A binder for this GIY-YIG domain-containing protein from bacteria faces a mixed chemical problem. The site combines greasy leucine and tryptophan side chains, a strand with exposed polar backbone, and charged glutamates and arginines. Covering it means displacing water from groups with very different needs.

Target sequence: MKSPCVYILSSKTKVLYIGVTSDLEARLWQHKQKKIPGFTTKYDITTLVHLELLPDMMQAIAREKQLKGWVRAKKIALILEHNPHWEDLSESWYRNSIIIPRDPSTSSG

The starting design was a 79-residue minibinder with two helices: EKLSKKEQESMRKFSRKIQRRYERLFERIARRAKLGSAERRRAKRIMRRIMAIMRKTAEAFFRKQVLERRRKRRKKRRQ

Folding the sequences together gives this model.
């Protein structure tokens, strides 16, 4: 596992989704490309508003369950504590590949 | 319940470890996305706010682990 973490995605209307992954970069790309069927695709929930790295997936899953148990106001308070302007924390991560995946390798070999 | 001075120092070391993991992740992403200098500066401002979140969650995680170990030790001794 590369980077166990818990994350919170938001729609434009602040509908929240809490997820867990070992590879945030790949998972978030899938959300932004609407390749994960279900809730986030249905409601266009792709803005990364909160992120926590944890030591392993067991701890990340435990944290995810804790956050899912919080009322909406408590989740919003957590987000606003360090992201008061509701910015997409991944804004620059996919600038050159948001629409079409690219092969980052250009070397002949 | 309060952490000892030694436990507090260990907590800070743990927190720095998690923060360094995020820094390495950020640099990998910035390189892959081929960010220019202006984009890198903007992303660094965002990174600093994420680092504050990471520090808080890493410290909370460490405290939980210490208290869980103490609880298990007390349970064993009570027997």
């Amino acid at each position: 596992m590369k980077s166990p973490c818990v994350y919170i995605l938001s729609s434009k209307t602040k509908v929240l989704y809490i997820g867990v992954t070992s590879d945030l970069e790949a998972r978030l790309w899938q959300h932004k490309q609407k390749k994960i069927p279900g809730f986030t695709t249905k409601y266009d929930i792709t803005t990364l508003v909160h992120l926590e790295l944890l030591p392993d997936m067991m701890q990340a899953i435990a944290r995810e369950k804790q956050l899912k148990g919080w009322v909406r106001a408590k989740k919003i308070a957590l987000i606003l504590e360090h992201n008061p302007h509701w910015e997409d924390l991944s804004e620059s991560w996919y600038r050159n590949s948001i629409i079409i995946p690219r092969d980052p390798s250009t070397s002949s070999g | 319940e309060k952490l000892s001075k030694k436990e507090q120092e260990s907590m800070r070391k743990f927190s720095r470890k998690i923060q360094r993991r995020y820094e390495r992740l950020f640099e990998r992403i910035a390189r892959r996305a081929k960010l220019g200098s202006a984009e890198r500066r903007r992303a660094k401002r965002i990174m600093r706010r994420i680092m504050a979140i990471m520090r808080k969650t890493a410290e909370a995680f460490f405290r939980k682990q210490v208290l869980e170990r103490r609880r298990k030790r007390r349970k064993k001794r009570r027997q």

All structures and outcomes here were computed, and none was measured in a lab.

## Candidate 1: positions 33 and 49

The variant with A to Q at position 33 and R to N at position 49 was predicted to bind better and became the running best. On the first helix, alanine had only grazed the target, whereas glutamine hydrogen-bonded to the backbone of target W93, R95 and N96. On the second, asparagine kept arginine's bond to the target H82 backbone but lost its salt bridge to E87. The pose also shifted, further blurring the credit.

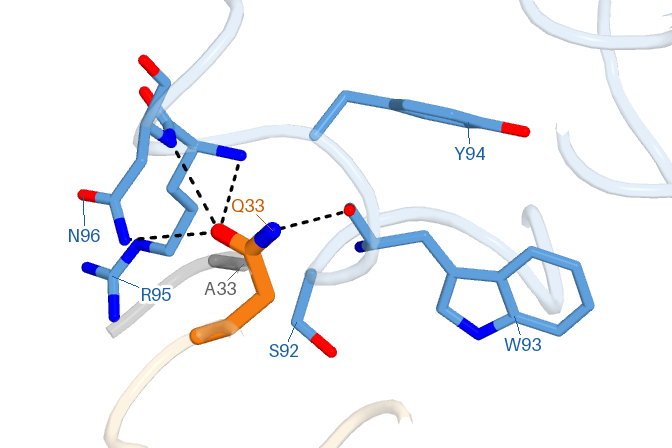
A to Q at position 33, old side chain gray and new orange, with target S92 through N96 in blue. Dashes in these pictures mark polar contacts in a single prediction; the text goes by what most predictions agree on, which may be fewer bonds.

## Candidate 2: positions 14, 32 and 42

Adding F to Y at position 14, R to M at 32 and R to H at 42 was expected to make binding far weaker. No reliable pose emerged. The arginines had paired with target E25, E87 and E91, so lost charge complementarity is a plausible cause.

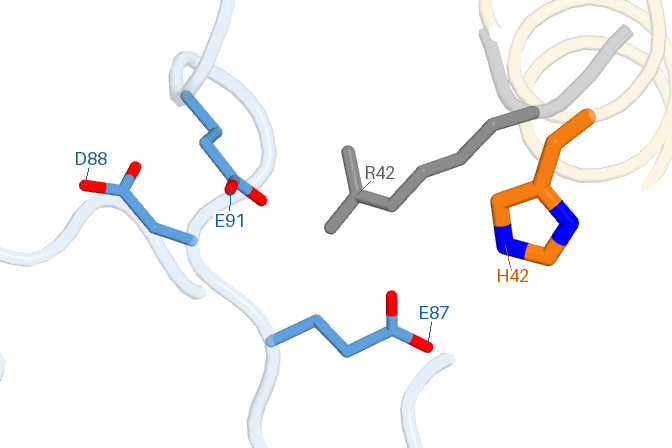
R to H at position 42, overlaid on the earlier pose, with target E87, D88 and E91.

## Candidate 3: position 39

The binder bearing E to D at position 39 was predicted to stick worse than the running best. The shorter acid still paired with target R95, but binder R42 now sat near that positive charge and lost target E87, suggesting an electrostatic penalty.

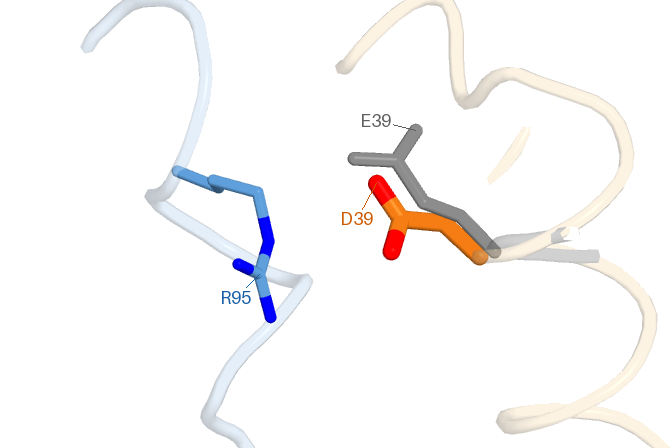
E to D at position 39, with target R95.

## Candidate 4: position 53

The variant with I to V at position 53 was a keeper, with far better predicted binding. Both side chains rested against target E81 and H82. Elsewhere, binder R21 gained contact with target L53, and binder R32 bonded to the target W93 backbone. Trimming a methyl group may have let the helices settle differently.

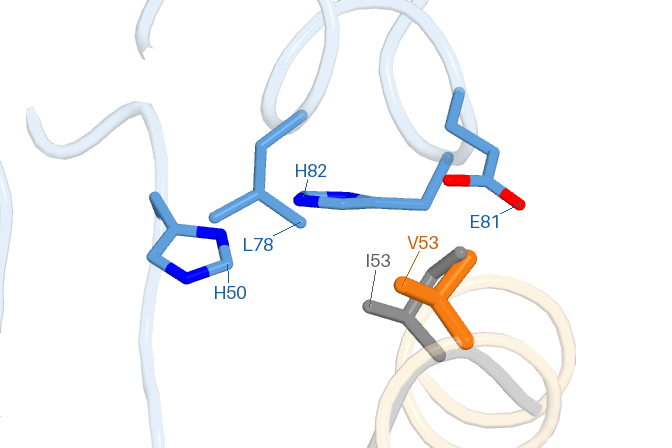
I to V at position 53, with target H50, E81 and H82.

## Candidate 5: position 49

Adding N to R at position 49 was expected to weaken binding. The restored arginine bonded to the target H82 backbone and paired with target E87, but binder R45 lost its own bridge to E87. The arginines may have competed for that partner.

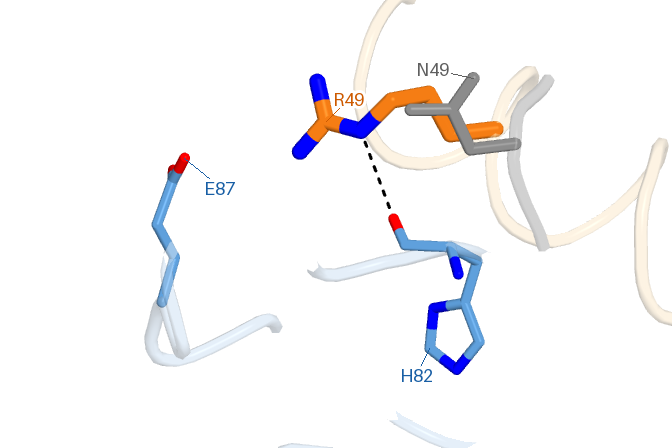
N to R at position 49, with target H82 and E87.

## Candidate 6: positions 18, 22 and 50

The binder bearing I to V at position 18, Y to F at 22 and I to Q at 50 was predicted to stick far worse. Valine fell short of target L54 and P55, and phenylalanine lost tyrosine's bonds to the backbone of target L51 and L53. Glutamine's new bonds to target L51 and H82 apparently did not compensate.

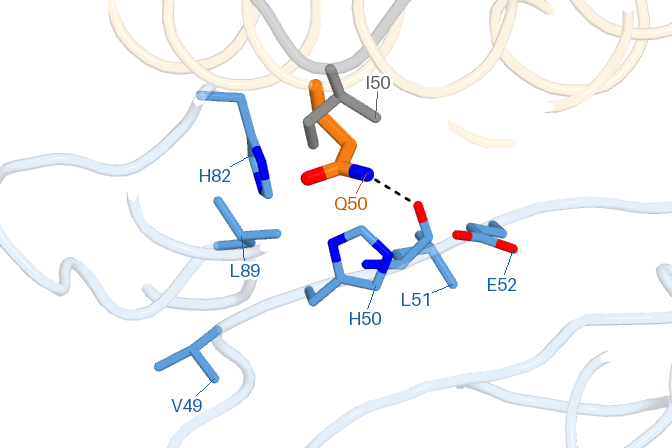
I to Q at position 50, with target L51, H82 and L89.

## Candidate 7: positions 14 and 50

The variant with F to R at position 14 and I to Q at 50 was dropped for worse predicted binding. Phenylalanine had covered target P55, while arginine only brushed target Q59. Glutamine bonded to the target L51 backbone, but binder Y22 lost its bond there.

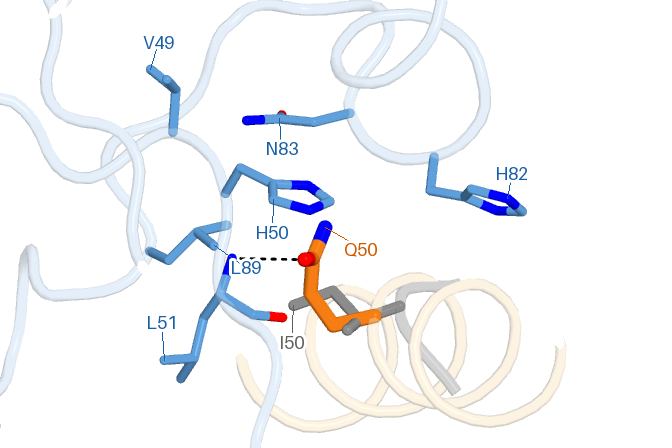
I to Q at position 50, with target H50, L51, H82 and L89.

## Candidate 8: positions 18, 21 and 50

Adding I to W at position 18, R to I at 21 and I to D at 50 was expected to weaken binding greatly. The old residues had touched target L53 through P55 and H82, but the variant could not be placed reliably. A crowded tryptophan or buried charge might be responsible.

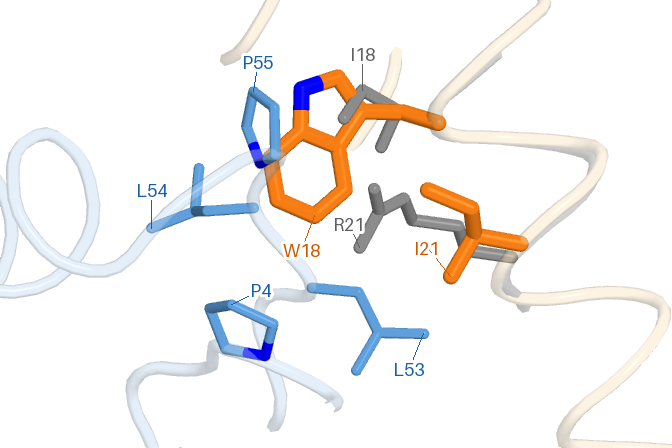
I to W at position 18 and R to I at 21, overlaid on the earlier pose, with target P4 and L53 through P55.

## Candidate 9: position 33

The binder bearing Q to A at position 33 was predicted to stick worse. Glutamine's bonds to the backbone of target W93, R95 and N96 gave way to a backbone link with N96, suggesting that the long polar side chain helped in this design.

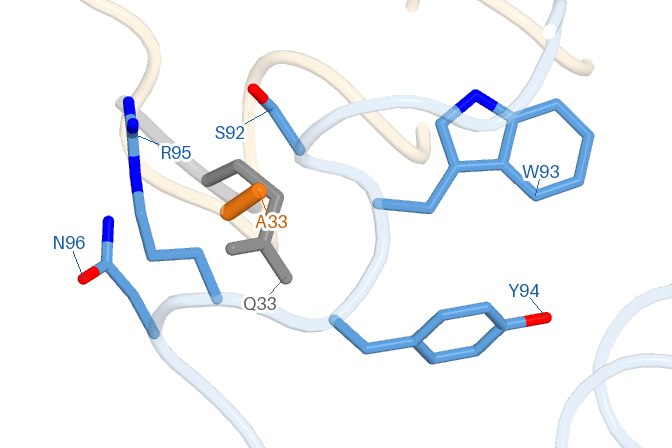
Q to A at position 33, with target S92 through N96.

## Candidate 10: positions 33, 49 and 54

The variant with Q to G at position 33, N to R at 49 and M to S at 54 was dropped, with worse modelled binding. Glycine merely skimmed target N96, and arginine again replaced binder R45 at target E87. Serine traded methionine's contacts with target H50 and E52 for a bond to the L53 backbone, with unclear effect.

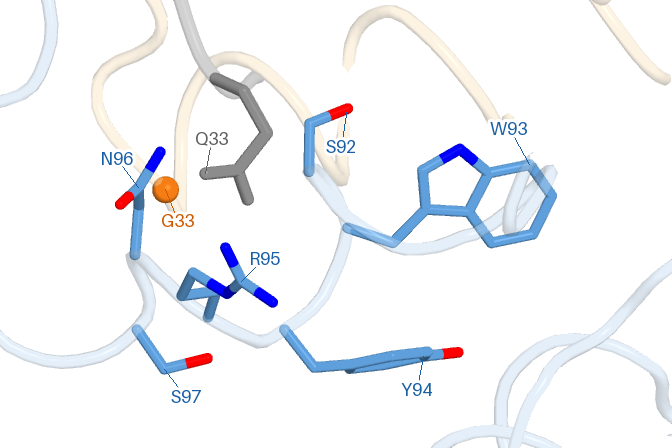
Q to G at position 33, with target S92 through S97.

## Candidate 11: position 50

Adding I to Q at position 50 alone was expected to weaken binding. Glutamine kept contact with target H82, reached L89 and bonded to the L51 backbone. However, binder Y22 lost target E52 and binder R45 lost target E87. In these surroundings, the new bond may not have repaid those losses.

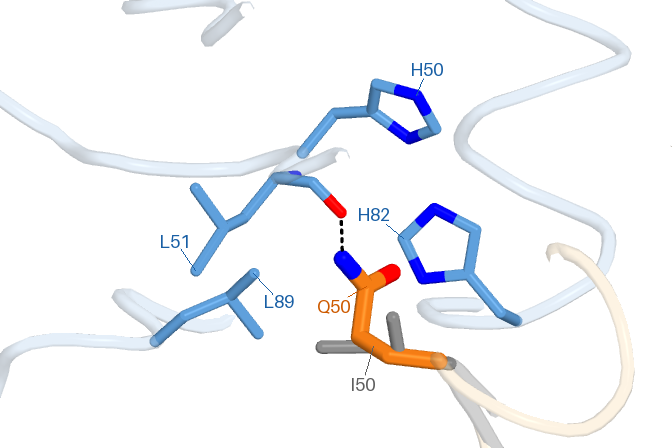
I to Q at position 50, with target H50, L51, H82 and L89.

## Candidate 12: positions 22 and 25

The binder bearing Y to M at position 22 and L to V at 25 was predicted to stick far worse. Methionine still touched target L51 and L53, without tyrosine's hydrogen bonds, while valine lost leucine's hold on target E25 and W93. Losing either the ring or leucine's reach could have mattered.

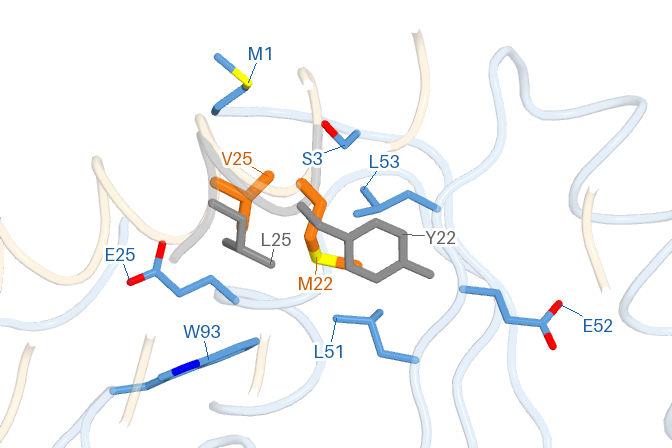
Y to M at position 22 and L to V at 25, with target E25, L51, L53 and W93.

## Candidate 13: positions 21, 50 and 54

The variant with R to M at position 21, I to Q at 50 and M to S at 54 was predicted to bind far better and became the running best. Binder M21 gave up arginine's bond to the target L54 backbone and nestled against target S3, L53 and L54. Binder Q50 and S54 bonded to the backbone of target L51 and L53 respectively, and binder K17 to that of target P55.

Both Q50 and S54 had appeared in losing binders. Perhaps they suited the strand as a pair, or M21 supplied the gain, but no variant separated these possibilities.

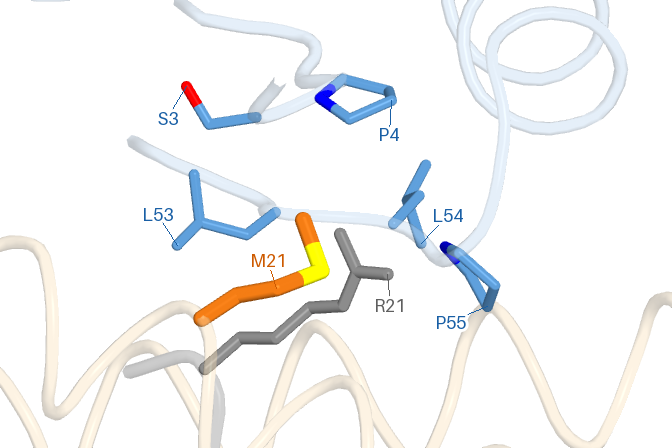
R to M at position 21, with target S3, L53, L54 and P55.

## Candidate 14: positions 14, 15 and 22

Adding F to R at position 14, S to V at 15 and Y to F at 22 left predicted binding about the same, so the running best stood. Arginine preserved contact with target P55, and position 15 had no steady partner. Binder F22 stayed against target L53 without tyrosine's hydrogen bonds.

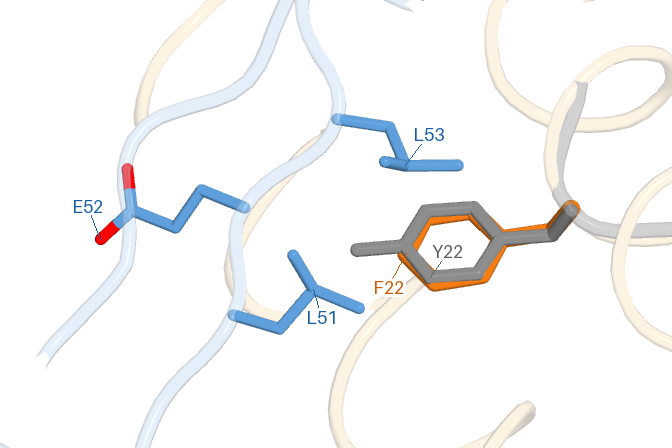
Y to F at position 22, with target L51, E52 and L53.

## Candidate 15: positions 46, 61 and 78

The binder bearing I to L at position 46, F to L at 61 and R to P at 78 was predicted to stick about as well, and was not kept. The leucines maintained contact with target L89 and Q59 respectively, while position 78 remained outside the interface.

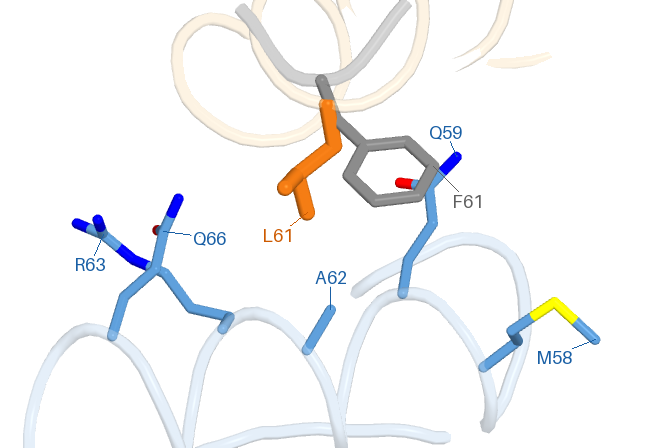
F to L at position 61, with target Q59 and A62.

## Candidate 16: positions 19, 24 and 33

The variant with Q to E at position 19, R to N at 24 and Q to A at 33 brought no clear predicted gain or loss and was set aside. Position 19 had no lasting contact, and position 24 let go of target M1. Alanine lost glutamine's contacts with target W93 and Y94 but made backbone bonds to R95 and N96, possibly explaining why it was tolerated here.

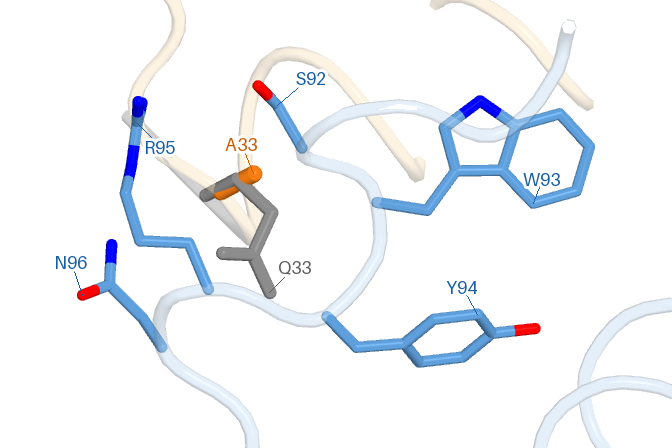
Q to A at position 33, with target S92 through N96.

## Candidate 17: position 57

Adding T to S at position 57 was expected to make little difference to binding, and it was not adopted. Serine kept the hydrogen bond to target E52 and added one to R63, while losing contact with L54.

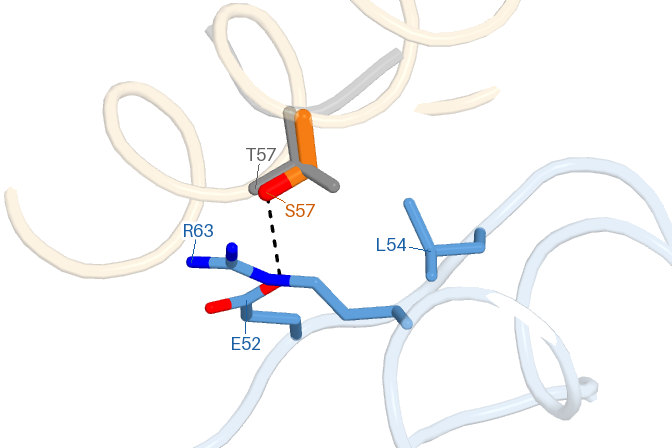
T to S at position 57, with target E52, L54 and R63.

## Candidate 18: position 22

The binder bearing Y to F at position 22 was predicted to stick about as well as the running best, which stayed. The ring remained on target L53 while the bonds to the L51 and L53 backbone vanished. The hydroxyl seemed dispensable, perhaps because binder Q50 and S54 now served that strand.

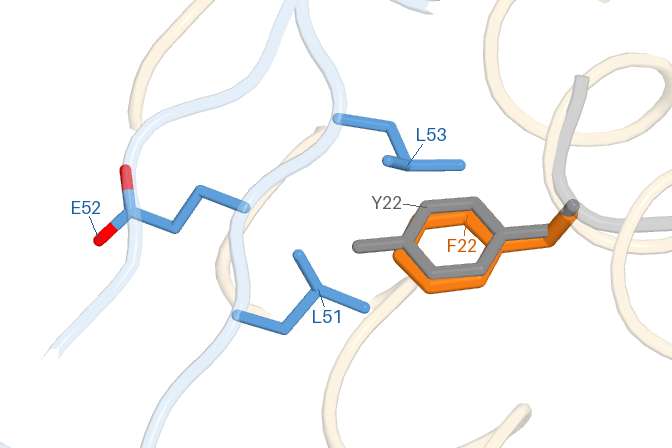
Y to F at position 22, with target L51, E52 and L53.

## Candidate 19: position 61

The variant with F to L at position 61 roughly tied in modelled binding and was not carried forward. Leucine kept target Q59 and lost A62, suggesting that a ring was unnecessary here.

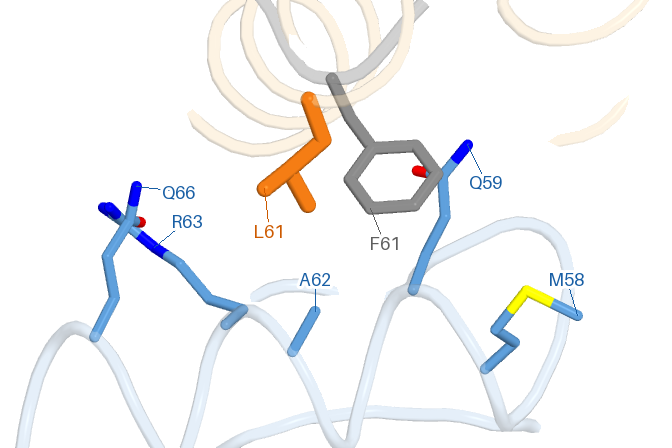
F to L at position 61, with target Q59 and A62.

## What this target wants

The best design was candidate 13, predicted to bind far better than the start. It carried the new residues M21, Q33, N49, Q50, V53 and S54.

Final sequence: EKLSKKEQESMRKFSRKIQRMYERLFERIARRQKLGSAERRRAKRIMRNQMAVSRKTAEAFFRKQVLERRRKRRKKRRQ

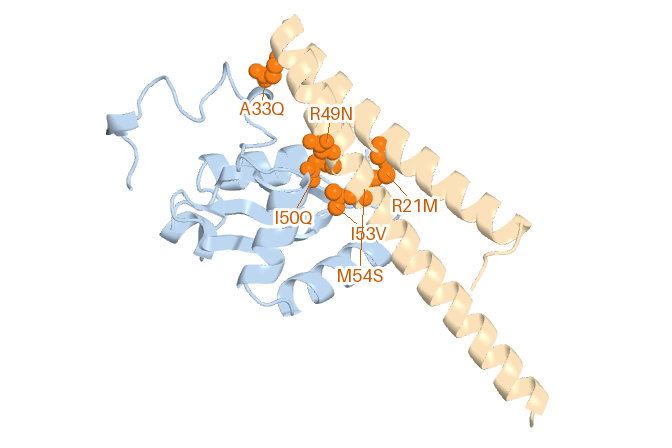
The final complex, with the target pale blue, the binder pale orange and side chains that differ from the start as orange spheres.

Along target L51 through P55, the predictions favored nonpolar cover from binder I18, M21 and an aromatic ring at 22, together with backbone hydrogen bonds from binder Q50 and S54. M21, Q50 and S54 are best treated as a set, since Q50 alone did harm. Beside target H82, valine was strongly favored over isoleucine at binder position 53, and asparagine beat arginine at 49.

Around target W93, the favored binder used L25, I29 and Q33, although glutamine's value depended on context. Binder R32 and R42 met target glutamates, and binder E39 met target R95. Binder positions 46, 57 and 61 tolerated conservative swaps.

The predictions argued against shortening binder E39 or crowding arginines around target E87. With less certainty, because the mutations came in groups, they also disfavored shrinking binder I18 or L25, combining bulk at 18 with an acid at 50, and removing the charges at 32 and 42.